User: What are the target and the starting binder?

Reply: The target is an ABC transporter ATP-binding protein, possibly one domain of it, from unclassified Candidatus Arthromitus: MMMSLKNITKFYKDGNLEYRALYNISFDIDYGEYVFIYGGSGSGKTTLLNILGCMDTFDYGKYTFCDMDIGNKKDIELSRLRNEKFGFISNSIKLIPELNLFENVGIPLLYSKFSKEEKRERILKYLSMFSIEKYKYLSIDSLCKKDKQMACIARALVGGAKIIIGDEPCKYLERSDCKEIFEILFSLNKQGITLIISGAELNPYLDVSKVINLRDGMM

The starting design is a 92-residue minibinder: MSDFKKFAKAAMKILKKEEKDGDGDNSDKRYLKEAEKLAKKVGKDGDDDSIIELFAVLYDLLQMSDSKLLKVVKKLAKMAYKVLWEKDDDDD

Predicted structure:
């Protein structure tokens, strides 16, 4: 299995004890799966995605990623793992407005050993794939929300990541734009990209491998 | 060169403000501590690797939260990009 979670439990302290974000979460995800994490507000979706993507730690249990015990890794090791293995997209589009589209998409390549020419080629490949290459040197503020999210997907893949973790990636998009986003994600999944996407509504356009239901931090 | 020290001072000021405003057991706290450590390293060593590491940690932290750290990333972005992309221009 690519990912194996065993009894993952996570607490947050908010001045009061007793906020248990996740409790005894156990499941497996294999390569090339399209996994949907279903739950409402406060269910623990974002916490679970952050743990899966090595963005946050957990307090109890065991997380094995590609035979690596994630609980034993130092922060610098996790940072390099995140850059190499995971691409993140979310509902709050986090592009850097001081950088143009080309520069934003290239951020994960800052850690790579690719030549400048190879970095350029990789960036242009994904911009073309998502039909935004014509905007490559424009300010982010010139892009519509859909194209900003396409840029985030391009950024998620440019460094060679084979796993996309998406935290409600269409939450604030109009229905037609959301359809375009999920069509790109589905195409990537058919090419072998693993998708782990969260949401509060099951979408009939999602042909997923499995659904993980969350309520109050539990399955 | 002197830009690295100016950068490190600005980053440290913002990071200490964010740490002070946090709720103690905030999940961001370990990223803030690592960012402070790396900002000190940038101020001391002023090399490309240290600024890459600092930018990476700050960018990861921005991805976790809708935070005031966008101000820090904004200030850092052009300098980090220039350092990282322009070093390949000197491969004579």
């Amino acid at each position: 299995m690519m990912m194996s979670l065993k009894n993952i439990t996570k607490f947050y302290k908010d001045g009061n004890l007793e906020y248990r974000a996740l409790y005894n979460i156990s499941f497996d995800i294999d390569y090339g799966e399209y996994v949907f994490i279903y739950g409402g507000s406060g269910s623990g979706k974002t916490t679970l995605l952050n743990i899966l993507g090595c963005m946050d730690t957990f307090d109890y249990g065991k997380y094995t990623f590609c035979d690596m015990d994630i609980g034993n890794k130092k922060d610098i090791e996790l940072s390099r793992l995140r850059n190499e293995k995971f691409g993140f997209i979310s509902n709050s589009i986090k592009l850097i407005p001081e950088l143009n589209l080309f520069e934003n998409v290239g951020i994960p390549l800052l850690y790579s050993k690719f030549s400048k020419e190879e970095k350029r080629e990789r960036i242009l490949k994904y911009l073309s794939m998502f039909s935004i290459e014509k905007y490559k040197y424009l300010s982010i503020d010139s892009l519509c929300k859909k194209d900003k999210q396409m840029a985030c997907i391009a950024r998620a893949l440019v460094g060679g990541a084979k796993i996309i973790i998406g935290d409600e990636p269409c939450k604030y998009l109009e229905r037609s734009d959301c359809k375009e986003i999920f069509e790109i994600l589905f195409s990537l999944n058919k090419q072998g990209i693993t998708l782990i996407i969260s949401g509060a509504e099951l979408n009939p356009y999602l042909d997923v491998s499995k659904v993980i239901n969350l309520r109050d931090g539990m399955m | 060169m002197s830009d690295f020290k100016k950068f490190a001072k600005a980053a440290m000021k913002i990071l200490k403000k964010e740490e002070k405003d946090g709720d103690g057991d905030n999940s961001d706290k370990r990223y803030l501590k690592e960012a402070e450590k790396l900002a000190k390293k940038v101020g001391k060593d002023g090399d490309d690797d240290s600024i890459i590491e600092l930018f990476a940690v700050l960018y990861d932290l921005l991805q976790m939260s809708d935070s005031k750290l966008l101000k820090v990333v904004k200030k850092l972005a052009k300098m980090a990009y220039k350092v990282l992309w322009e070093k390949d221009d000197d491969d004579d």

User: Where do they meet?

Reply: Binder helices 3 and 4 lie against a largely hydrophobic patch that includes target I96, L99, I107, L110 and Y111. Helix 2 sits by target M55, D75 and R82. All structures and binding effects here are model predictions, so experiments could show something different.

User: Should I expect N26E, S27V and K78V to leave binding intact, or change it?

Reply: Change it, for the better, the predictions say. On helix 2, binder N26 has no steady partner, while E26 just reaches target K13. V27 keeps the serine's light touch on target D56 and also brushes Y12. On helix 4, V78 rests against target E98 as the lysine does. Elsewhere, binder D60 packs against target R82 while binder Y31 lets go of it. No single substitution can take the credit, and all three enter the parent, the best design so far, on which the next step builds.

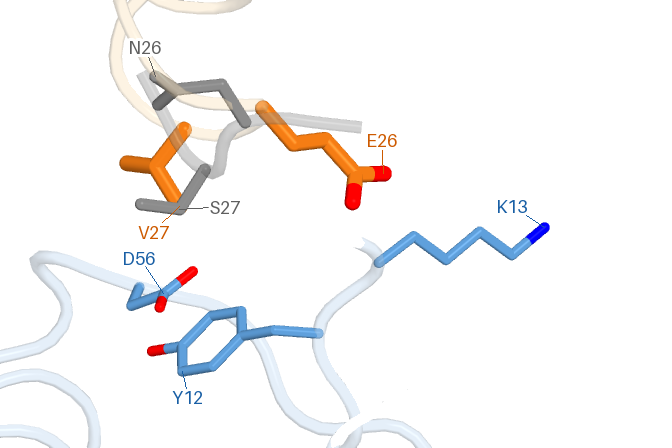
S27V and N26E near target Y12, K13 and D56, with old side chains gray, new ones orange and target residues blue. The close-ups each come from a single predicted structure, whose polar contacts are dashed; the description keeps to bonds found in a majority of the models.

User: How's binding affected by Y31L?

Reply: It isn't, really, in the model. Binder Y31, on helix 2, hydrogen-bonds to the backbone of target M55. Leucine has no hydroxyl and only grazes target R82, so that bond seems dispensable. The parent stays.

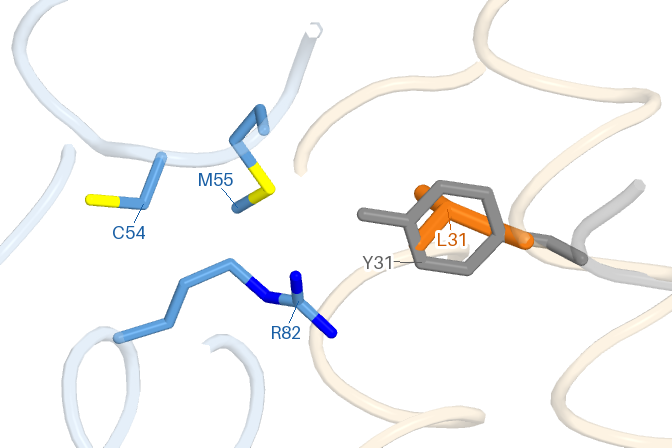
Y31L beside target C54, M55 and R82.

User: Do E26K, F55E and L62N hurt binding?

Reply: Yes, they are predicted to hurt it badly, and no reliable bound arrangement emerges. In the parent, helix 3 sets F55 against target I107, L110 and Y111, and L62 against K94 and I96. A charge and an amide probably suit those greasy surfaces poorly, and E26K reverses a charge near target K13. Their shares of the damage can't be separated, and none is kept.

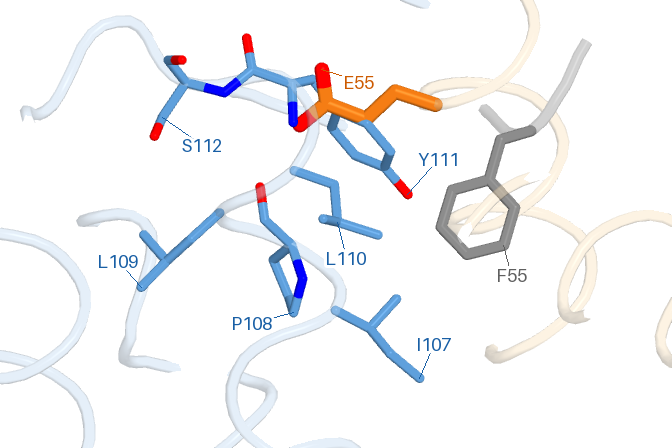
F55E, overlaid on the parent's pose, with target I107, L110, Y111 and their neighbors.

User: True or false: with E26W and D60Q, the binder no longer binds as well as the parent.

Reply: True, it is predicted to bind less well. W26 leans on target Y12 in place of the glutamate's faint contact with K13. On helix 3, binder D60 touches target M55 and forms a salt bridge with R82, whereas neutral Q60 merely packs against R82. Binder L62 and M64 also lose contacts with target K94. Either substitution could be responsible, and both are dropped.

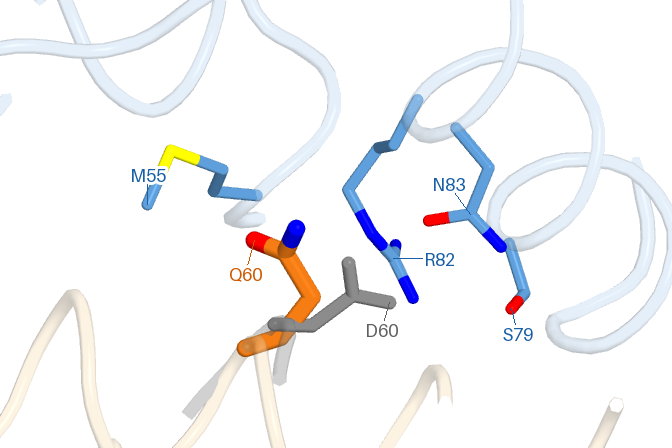
D60Q among target M55, S79, R82 and N83.

User: Should I expect Q63M, D66L and W85L to preserve binding, or change it?

Reply: Change it, and much for the worse, according to the model. On helix 3, binder Q63 lies against target F88, while M63 meets K94 and R155. The two loop residues lose their light contacts: D66 with target T46, N50 and K94, and W85 with F102 and L110. Leucine may be too nonpolar for the first spot and too short for the second, but such faint contacts hardly explain so large a fall. The parent is unchanged.

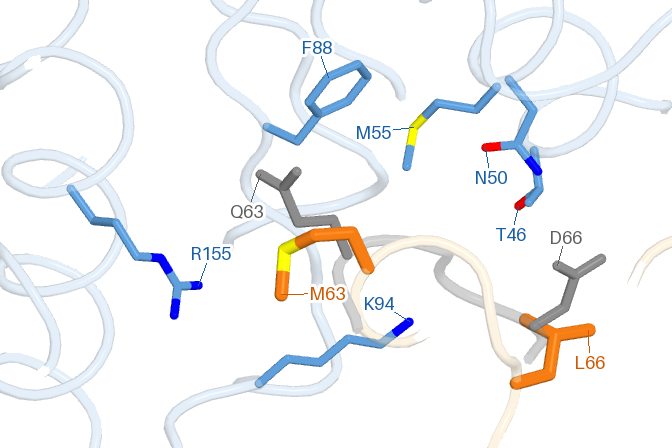
Q63M and D66L with target T46, N50, M55, F88, K94 and R155.

User: How's binding affected by E26I, Y59R and A77E?

Reply: Very negatively in the prediction, which cannot place the binder with confidence. Binder Y59, on helix 3, normally covers target I107 and P108 and hydrogen-bonds to R155. Arginine would bring like charges together there. A77E would put an acid on helix 4 beside hydrophobic target I96, and E26I removes the acid near target K13. These are plausible causes only, and all three are discarded.

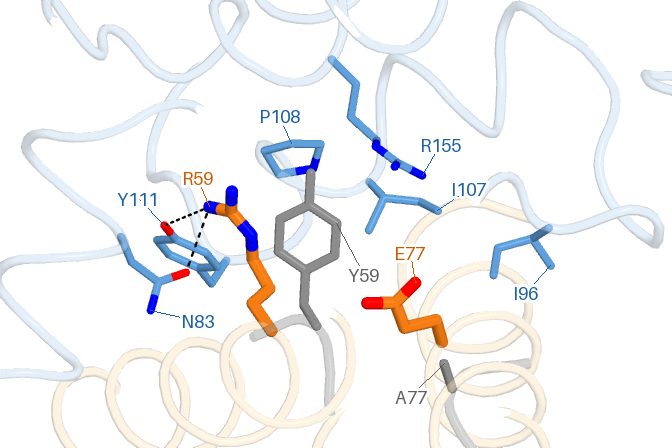
Y59R and A77E near target I96, I107, P108 and R155.

User: Do F55D, L62I and Q63R hurt binding?

Reply: Yes, the expected loss is severe, with no trustworthy pose. All three lie on helix 3. Aspartate replaces the ring that covers target I107, L110 and Y111, isoleucine reshapes the side chain next to target I96, and arginine adds a charge by target F88. Both variants with an acid at binder position 55 fare very badly, which suggests a mismatch, though each carries other substitutions. The parent stands.

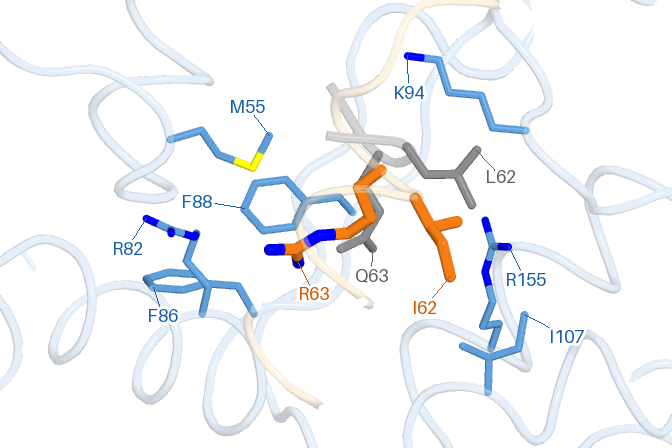
Q63R and L62I near target F88, K94, I107 and R155.

User: True or false: with R30T and Y31E, binding falls short of the parent's.

Reply: True, predicted binding is far weaker, and the binder finds no convincing placement. On helix 2, the parent's R30 forms a salt bridge with target D56, and Y31 bonds to the backbone of target M55. Since leucine is tolerated at 31, losing the tyrosine is an unlikely explanation. Removing a positive charge and adding a negative one near target D56 and D75 is likelier. Neither is kept.

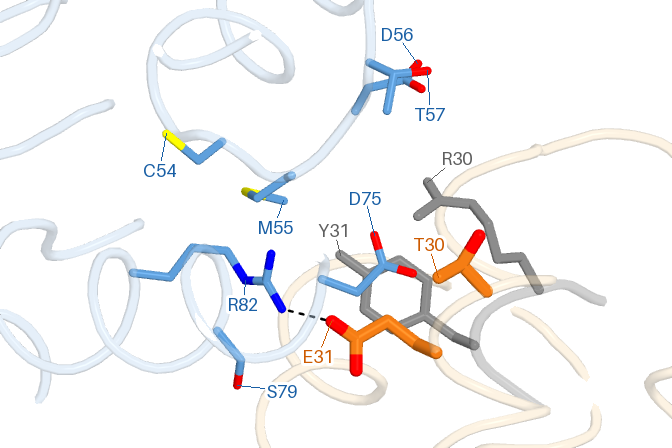
R30T and Y31E near target M55, D56, D75 and R82.

User: Should I expect K6A, F55M and D66N to leave binding intact, or change it?

Reply: Leave it about intact, going by the model. Binder position 6, on helix 1, has no lasting target contact either way, and N66 gives up the aspartate's faint ones. Binder M55 loses the ring's contact with target I107 but still packs on L110 and Y111, and its backbone hydrogen-bonds to Y111. A flexible hydrophobic chain can apparently stand in for the ring. With no gain, the parent remains.

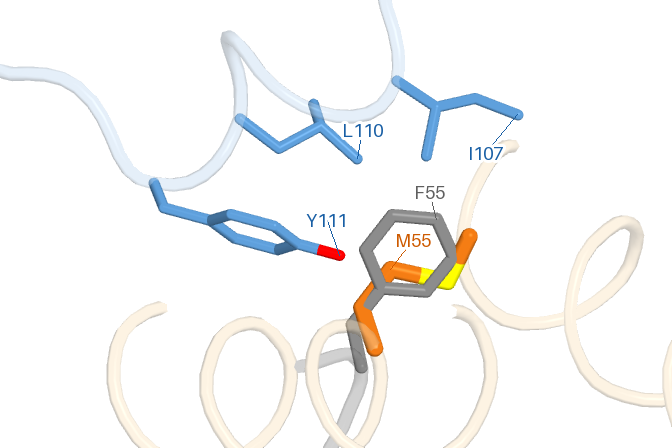
F55M against target I107, L110 and Y111.

User: How's binding affected by D60S?

Reply: Hardly at all, as computed. Serine trades the salt bridge with target R82 for a hydrogen bond and still packs against it, though no longer against target M55. So the charge seems optional, and its loss alone probably doesn't explain the E26W and D60Q result. The parent keeps D60.

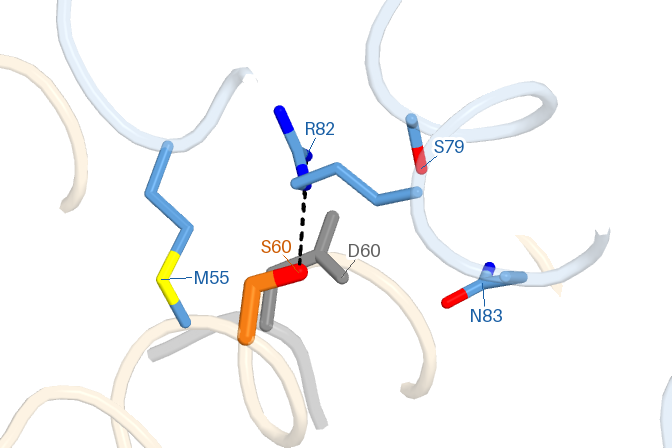
D60S with target M55, S79, R82 and N83.

User: Do E34Q, I52Q and F55M hurt binding?

Reply: No, they are predicted to help. On helix 2, binder E34 has no steady contact, but Q34 packs against target D75 and hydrogen-bonds to it. An amide can donate that bond where an acid would be repelled. On helix 3, Q52 lies against target Y111 as the isoleucine does, and binder M55 holds L110 and Y111 without reaching I107. Binder Y31 also regains target R82. Q34 is an appealing explanation, but it isn't tested alone. All three join the parent.

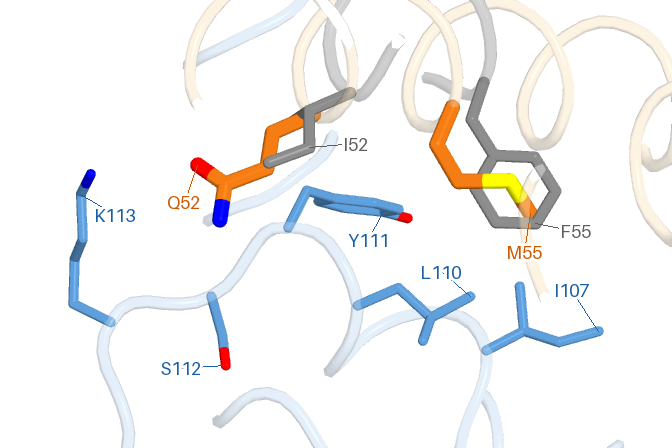
F55M and I52Q near target I107, L110, Y111 and K113.

User: True or false: with Y81R, the binder no longer matches the parent's binding.

Reply: True, the model has it binding less well. Binder Y81, on helix 4, spans target L99, E103 and L110. Arginine keeps L99 and makes a salt bridge with E103 but loses L110, and binder M55 slips off L110 too. The ring's broad packing seems worth more than the charge pair, so Y81 stays.

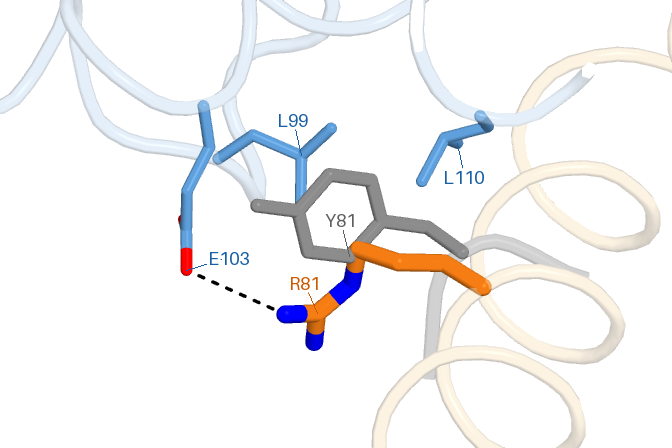
Y81R beside target L99, E103 and L110.

User: Should I expect S2H to leave binding as it is, or change it?

Reply: Leave it essentially as it is, the prediction says. This position is in the binder's N-terminal loop, where neither side chain makes steady contact with the target. The substitution isn't carried forward.

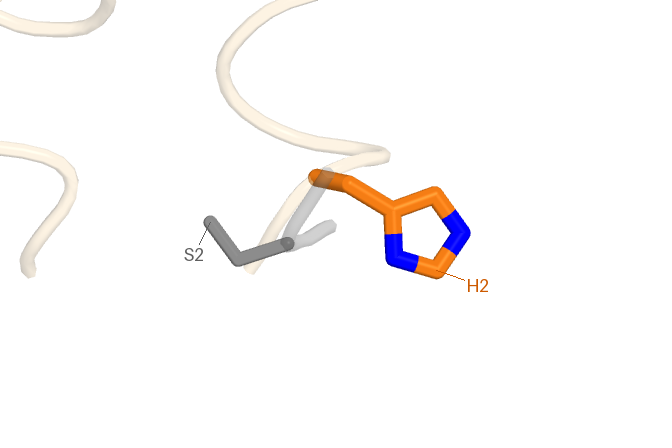
S2H, with no target residue close enough to draw.

User: How's binding affected by A77I?

Reply: Positively, in the model. On helix 4, binder A77 scarcely reaches target I96, while isoleucine packs against it. The larger hydrophobic side chain probably fills spare room, and the backbone of binder L62 gains a hydrogen bond to target K94. As the only substitution in this step, A77I earns the credit and enters the parent.

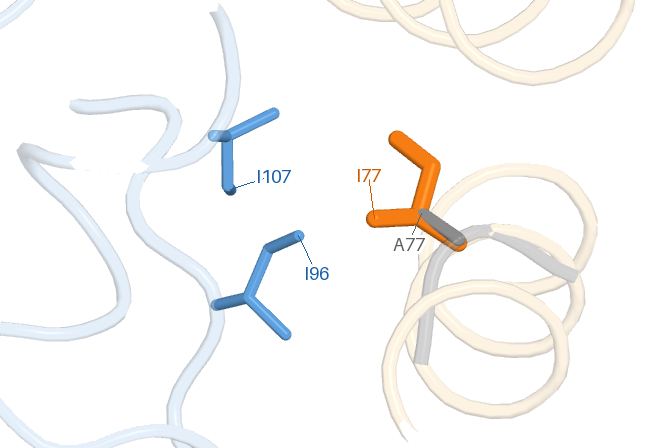
A77I next to target I96 and I107.

User: Do Y31L and L54F hurt binding?

Reply: No, the expectation is that they help. Binder L31 gives up the tyrosine's hydrogen bonds to target R82 and the M55 backbone, keeping just a light touch on R82. Position 54, on helix 3, has no steady target contact before or after. Elsewhere, binder E26 gains a salt bridge with target K10 and packing on Y12, and binder D49 pairs with target K113, while Q34 loses its hydrogen bond to target D75. The substituted residues' own contacts don't explain the gain. Y31L alone is neutral in an earlier parent, so F54 may be adjusting the binder's internal packing, but that is a guess. Both are kept.

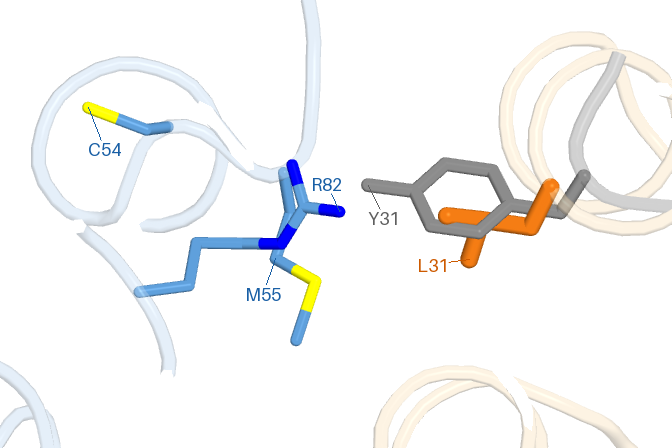
Y31L near target C54, M55 and R82.

User: Which design comes out best overall?

Reply: The one just made, which is predicted to bind far better than the start and has a confidently modelled interface. It carries N26E, S27V, Y31L, E34Q, I52Q, L54F, F55M, A77I and K78V: MSDFKKFAKAAMKILKKEEKDGDGDEVDKRLLKQAEKLAKKVGKDGDDDSIQEFMAVLYDLLQMSDSKLLKVVKKLIVMAYKVLWEKDDDDD

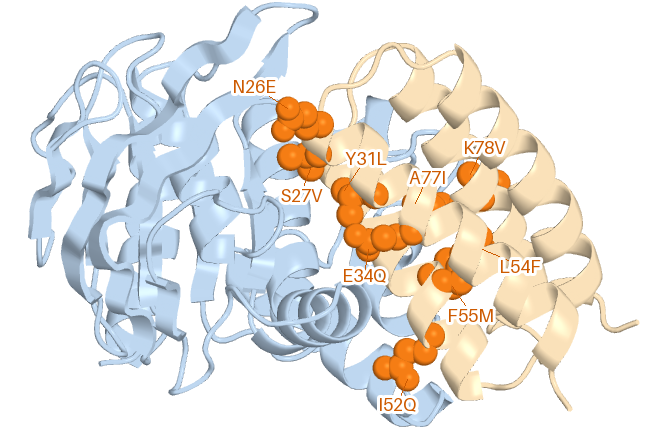
The whole final complex, with the target pale blue, the binder pale orange and side chains that differ from the start as orange spheres.

User: So what does this target want from a binder?

Reply: The predictions favor hydrophobic coverage of target I96, L99, I107, L110 and Y111. The clearest evidence is for isoleucine over alanine at binder 77 and tyrosine over arginine at 81. Grouped substitutions give weaker support to methionine or phenylalanine at 55, tyrosine at 59, leucine at 62 and tryptophan at 85.

Around that patch, they favor complementary polar residues: binder E26 near target K10, R30 at D56, a neutral amide at 34 beside D75, and either aspartate or serine at 60 against R82. Position 31 accepts tyrosine or leucine.

They disfavor putting charges on the hydrophobic patch, even when a salt bridge results, as at 81. Acids at 31, 55 or 77 and arginine at 59 are also best avoided, although those appear only alongside other substitutions.